Designing a nanobody against a Flavobacteriales DUF1819 protein

The target is a DUF1819 domain-containing protein from Flavobacteriales.

Target sequence: MVVEKKYKFSFTAASLRTKDLVTVALRKSSKNSDDLELVLGNGKSATGKRLLLELNNWIGTLTKHQINVLQNGSFKSQNEIAFLAVCKYFDFIRDFVIEVIREKYMVFDYELTDGDYLSFFRRKTEFHPEMESLTEITQKKIKQVTFKMLEQAGIINNVKSRIIQPQLLESDTLKVIIEDNPELLKVFLYSDIDIQRLQEAYE

Starting nanobody, numbered sequentially along the chain: EVQLVESGGGLVQPGRSLTLSCAASGSTFGNYHMGWYRQAPGKQRELVAAIRLFTPNYADSVKGRFTISRDNAKNSIYLQMNSLRPEDTALYYCARSKPNSTGFDYWGQGTQVTVSS

Every structure and binding change described here is a computational prediction, not a measurement.

1. In the binder's CDR2, R52 hydrogen-bonds to target Y110 and the backbone of target Y105, and rests against target Y105 and F108. Binder N100, in CDR3, grazes target Q165 and P166. If you tried R52->W with N100->V, what would you anticipate? A decline in predicted binding. The variant cannot be placed reliably on the target, so its contacts are unknown. Tryptophan may be unable to reproduce arginine's hydrogen bonds, though either swap could be responsible.

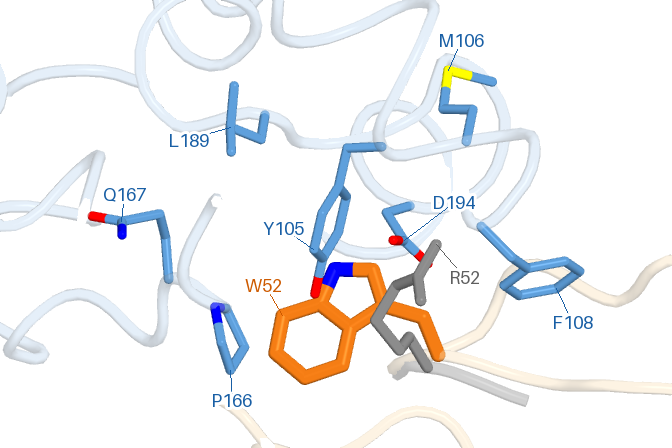
R52->W near target Y105, M106 and F108, with the old side chain gray, the new one orange and target residues blue. Only one of the repeated predictions is pictured each time, with dashes for its possible hydrogen bonds; a bond that most other predictions lack is treated as absent in the text.

2. Binder S101, in CDR3, only brushes target P166. Would S101->G count as an affinity-maturing change? No, it is predicted to erode affinity. No dependable bound structure emerges, and so faint a contact hardly explains the loss. One possibility is that serine helps the loop hold its shape.

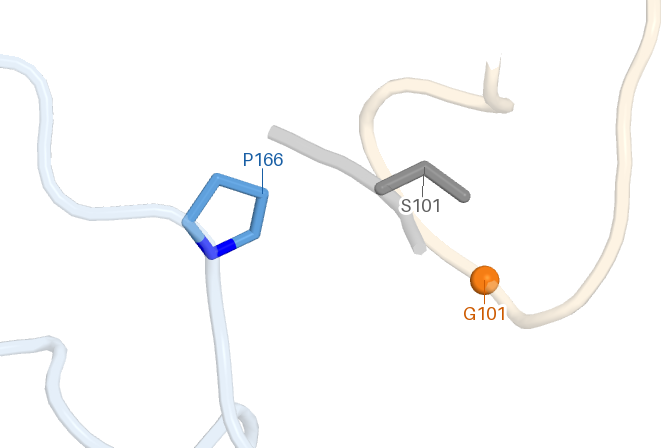
S101->G beside target P166, overlaid on the earlier design's pose.

3. Binder A50, in CDR2, sets its methyl group against target F108. What is the verdict on A50->F? Unfavourable, with weaker binding predicted. The variant's position is uncertain, but a site where alanine already reaches the target's ring may have no room for a second ring.

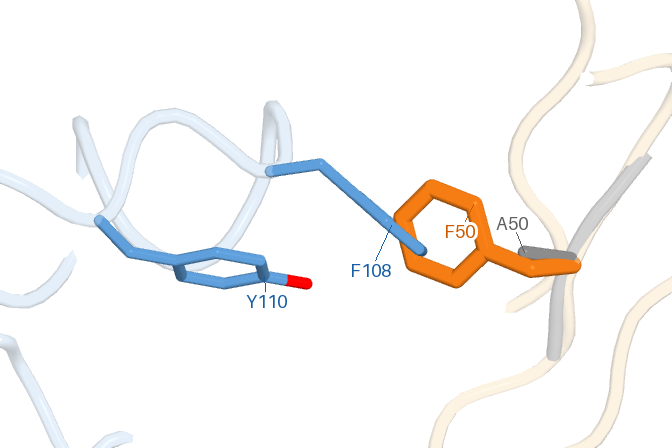
A50->F near target F108 and Y110, overlaid on the earlier design's pose.

4. Binder N57, in CDR2, also lies against target F108, while binder N100 skims target Q165 and P166. Is the variant with N57->V and N100->T predicted to be the better binder? No, it is predicted to be worse, and its contacts cannot be read with confidence. Both new side chains branch close to the backbone, which might suit these sites poorly, but their effects cannot be separated.

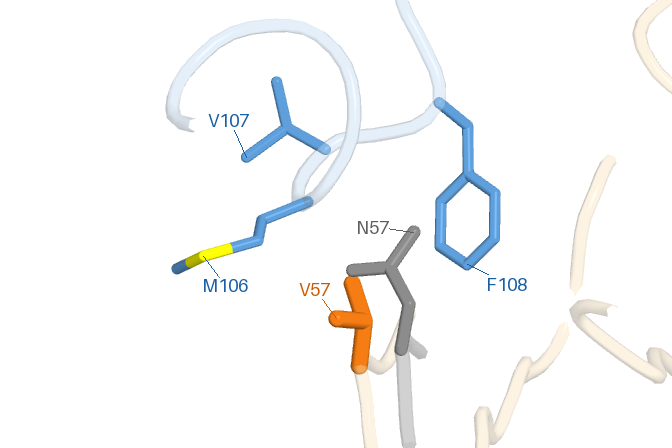
N57->V alongside target M106, V107 and F108.

5. Binder F54, in CDR2, leans on target R197 and hydrogen-bonds through its backbone to target D194. True or false: the F54->Y variant is expected to bind less tightly than the running best. True. There is no trustworthy model of the new complex. Tyrosine could keep the backbone bond, so the old contacts do not explain why an added hydroxyl hurts.

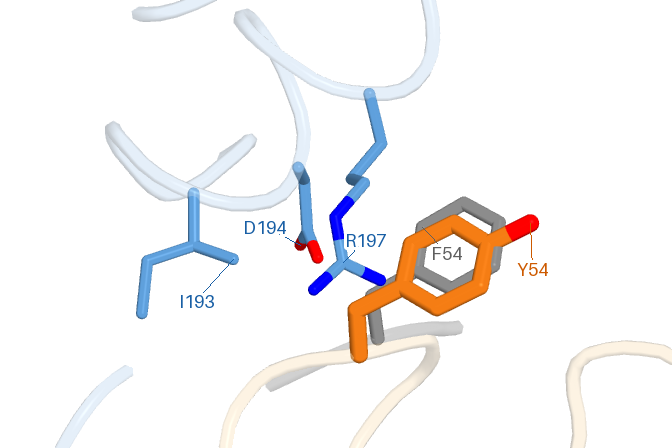
F54->Y with target I193, D194 and R197.

6. In the binder's CDR3, S101 lightly touches target P166, and T102 sits against target Y110. What is the net effect of S101->N with T102->S? A net loss in predicted binding, with no settled placement on the target. Removing threonine's methyl group may reduce contact with the tyrosine ring, although the asparagine could matter just as much.

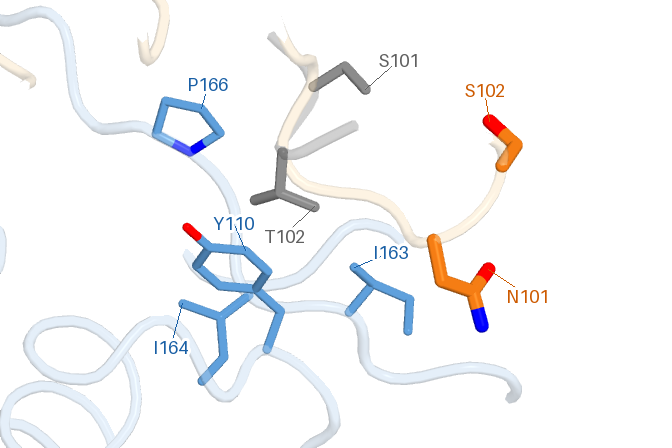
S101->N and T102->S near target Y110, I163, I164 and P166, overlaid on the earlier design's pose.

7. This step starts from the same binder pair, S101 near target P166 and T102 against target Y110. What would you expect from S101->G with T102->P? A predicted decline, leaving the starting design as the running best. The new contacts are unresolved. Since the glycine swap loses on its own in step 2, it may be enough to account for this result.

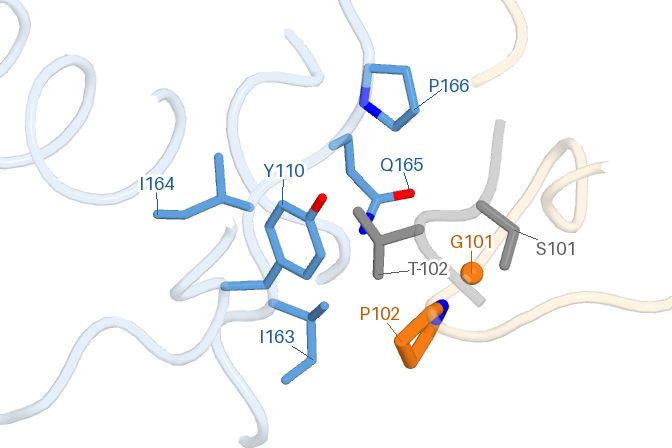
S101->G and T102->P near target Y110 and I163 to P166, overlaid on the earlier design's pose.

8. Binder N57 offers a small polar amide to the ring of target F108. Would N57->Y be considered affinity-maturing? Yes, predicted affinity improves, and this variant becomes the running best. Binder Y57 keeps the contact with target F108 and also reaches target V107. A broad aromatic ring probably covers this hydrophobic pair better than asparagine does, with a reach that the valine in step 4 lacks.

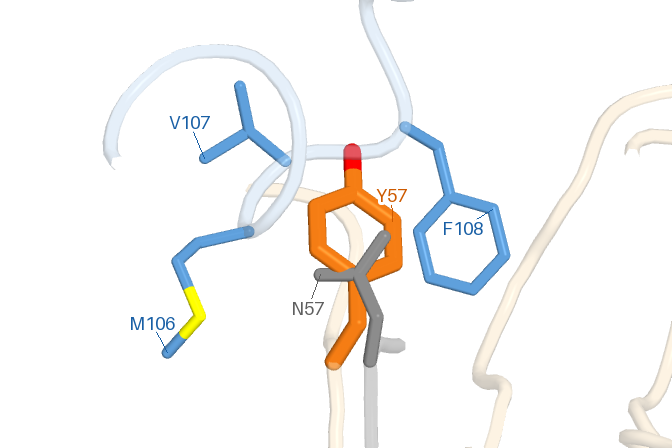
N57->Y alongside target M106, V107 and F108.

9. With Y57 carried forward, binder F54 touches target D194, R197 and L198, and keeps its backbone hydrogen bond to that aspartate. Binder T55 hydrogen-bonds to target S191 and D194. What is the verdict on F54->E with T55->N? Strongly unfavourable, with far weaker predicted binding and no reliable bound arrangement. Glutamate would replace a ring with a negative charge near target D194, and asparagine might not match threonine's bonding geometry. Either or both could contribute.

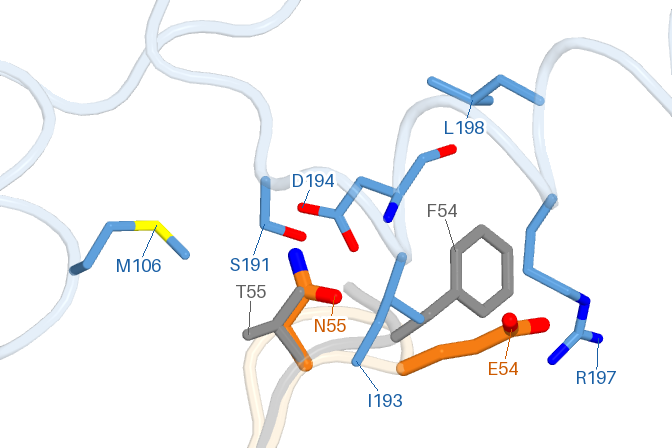
F54->E and T55->N near target S191, D194, R197 and L198, overlaid on the earlier design's pose.

10. Binder N100 now makes only glancing contact with target P166 and L168. Is the N100->Y variant predicted to bind better? No, it is predicted to bind worse. The new tyrosine does settle against target L168, so the contacts alone do not explain the result. Accommodating the ring may cost the loop more than that contact returns.

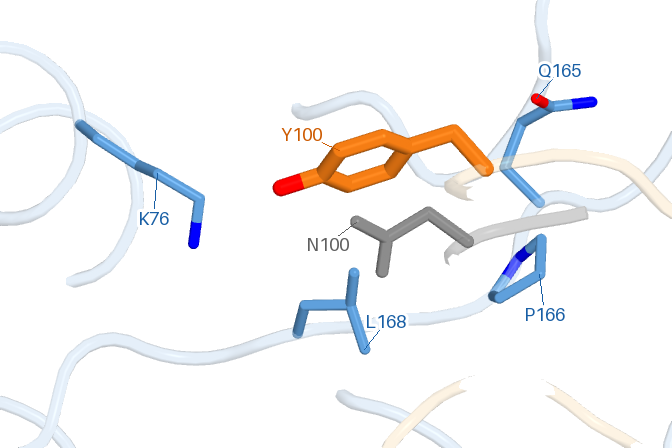
N100->Y with target K76, Q165, P166 and L168.

11. Binder S101 still sits just within reach of target P166. True or false: the S101->N variant is predicted to bind less tightly than the running best. True, and by a large margin. Its placement is too uncertain to show why. With both a smaller and a larger replacement losing as single swaps, serine may suit the local space and shape of CDR3.

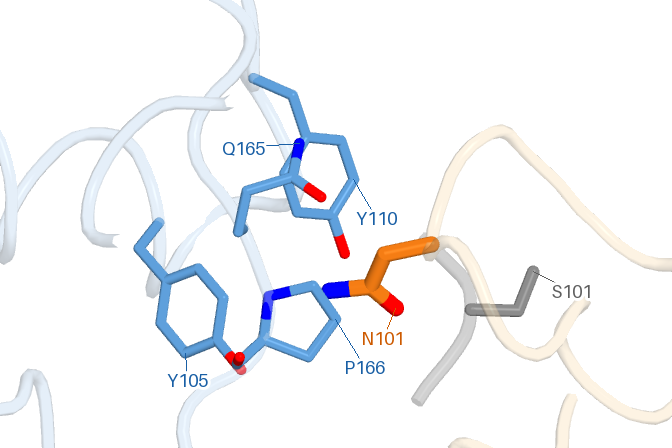
S101->N near target Y105, Y110, Q165 and P166, overlaid on the earlier design's pose.

12. Binder A50 meets target F108, and binder L53, also in CDR2, nestles against target Y190 and D194. What is the net effect of A50->F with L53->V? A large net loss in computed binding, with no convincing fit to the target. The phenylalanine already loses alone in step 3, and the shorter valine may also give up contact, though its share is unknown.

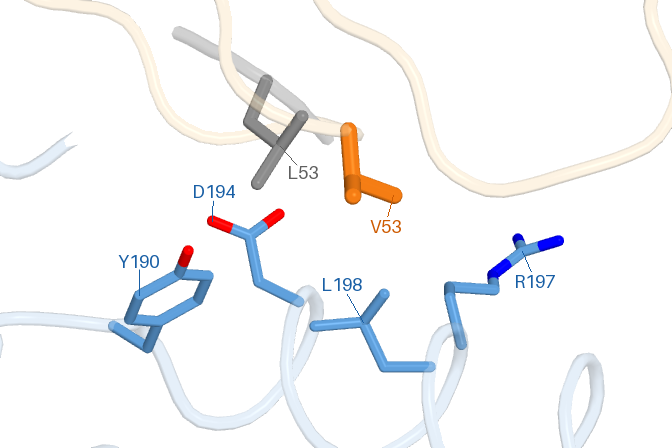
L53->V among target Y190, D194, R197 and L198.

13. Binder F29, in CDR1, has no consistent contact with the target, while binder T102 now rests on target Y110 and P166. If you tried F29->S with T102->P, what would you anticipate? A large predicted improvement, and both swaps join Y57 in the running best. Binder S29 likewise makes no lasting contact. Binder P102 fits against target Y110, I163 and P166, and its backbone hydrogen-bonds to that tyrosine. Proline's rigid, nonpolar ring plausibly fills this patch while holding the backbone in position. Neither swap is tested alone, however, so an indirect contribution from S29 remains possible.

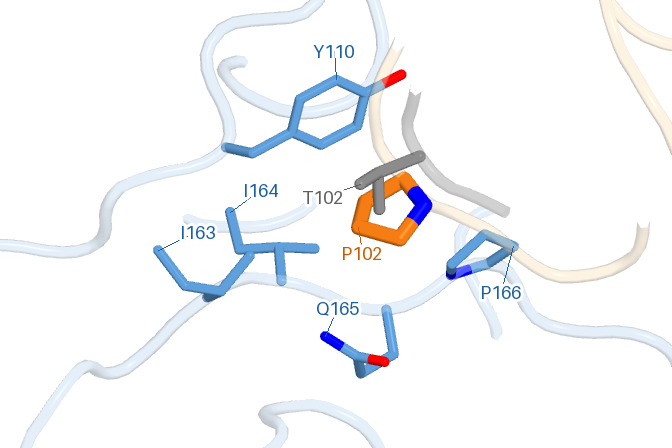
T102->P with target Y110 and I163 to P166.

14. Binder R52 now hydrogen-bonds to target Y110 and to both the backbone and side chain of target Y105. It also presses against target F108, as does binder F104 in CDR3. Would R52->L with F104->Y mature affinity? No, predicted affinity falls steeply, and the new interface cannot be modelled with confidence. Leucine's side chain makes no hydrogen bonds, which is a likely cost, but the tyrosine's extra hydroxyl may also be unwelcome.

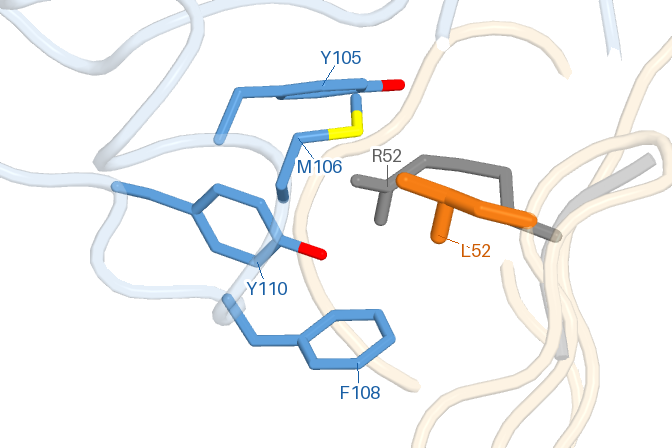
R52->L among target Y105, M106, F108 and Y110.

15. Binder L53 lies against target Y190 and D194. Binder P102 contacts target Y110, I163 and P166, with a backbone hydrogen bond to the tyrosine. What is the verdict on L53->D with P102->S? Unfavourable, as modelled binding weakens. Binder D53 puts a negative charge close to target D194, and binder F54 stops packing against that residue. Binder S102 still touches target Y110 and gains a hydrogen bond to the backbone of target I164, but loses proline's other interactions. Charge repulsion and lost nonpolar contact may together outweigh the new bond.

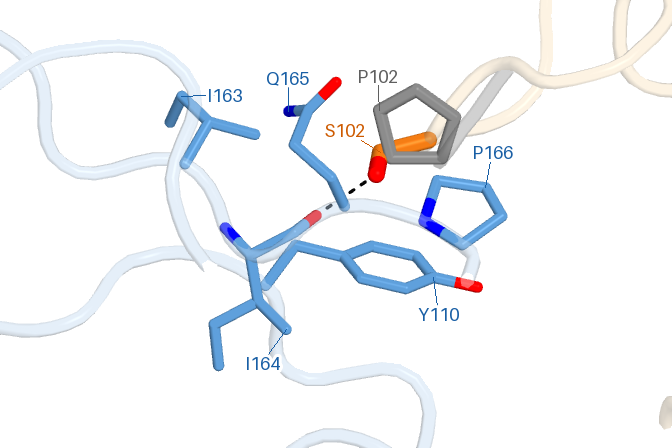
P102->S with target Y110 and I163 to P166.

16. Binder R52 bridges target Y105 and Y110 with hydrogen bonds and lies along target F108, while binder S101 grazes target P166. Is the variant with R52->D and S101->M predicted to be the better binder? No, it is predicted to be far worse, and no clear binding mode emerges. Aspartate is short, oppositely charged and unable to donate arginine's hydrogen bonds. Methionine adds bulk at a position already seen to be sensitive, so both swaps are suspects.

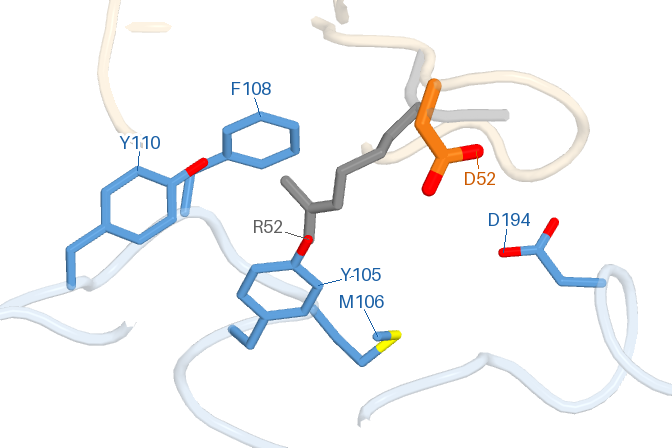
R52->D near target Y105, F108, Y110 and D194, overlaid on the earlier design's pose.

The best design overall comes from step 13 and carries F29->S, N57->Y and T102->P. It is predicted to bind far better than the starting nanobody, with moderate confidence in the modelled interface.

Final sequence: EVQLVESGGGLVQPGRSLTLSCAASGSTSGNYHMGWYRQAPGKQRELVAAIRLFTPYYADSVKGRFTISRDNAKNSIYLQMNSLRPEDTALYYCARSKPNSPGFDYWGQGTQVTVSS

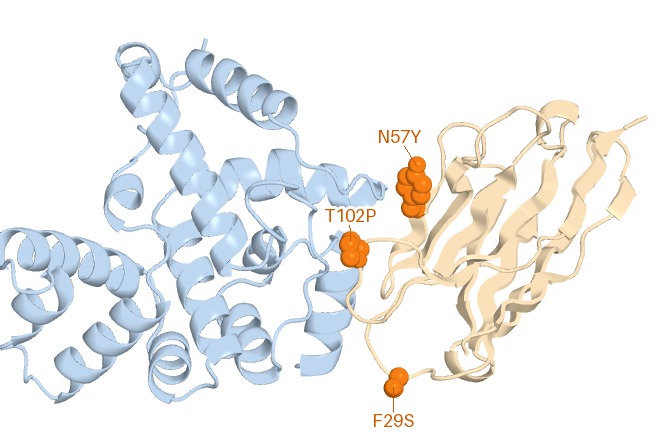
The whole final complex, with the target pale blue, the binder pale orange and the side chains changed by F29->S, N57->Y and T102->P as orange spheres.

The predictions favour a binder that surrounds target F108, here with H33, framework L47, A50, R52, Y57 and F104. Within that group, they prefer a small side chain at position 50 and an aromatic one at 57 that extends to target V107. Binder position 52 appears suited to arginine, which hydrogen-bonds to target Y105 and Y110, although its replacements are only tested alongside other swaps.

Around target Y190, S191, D194 and R197, the favoured binder keeps hydrophobic L53 and F54 and the hydrogen-bonding hydroxyl of T55. At target Y110, I163 and P166, it presents a compact proline at position 102, a gain seen together with serine at binder position 29.

The predictions argue against acidic binder residues near target D194, bulk at binder position 50, and tyrosine at binder positions 54 and 100. They also favour keeping binder S101, whose faint contact with the target understates the predicted cost of replacing it.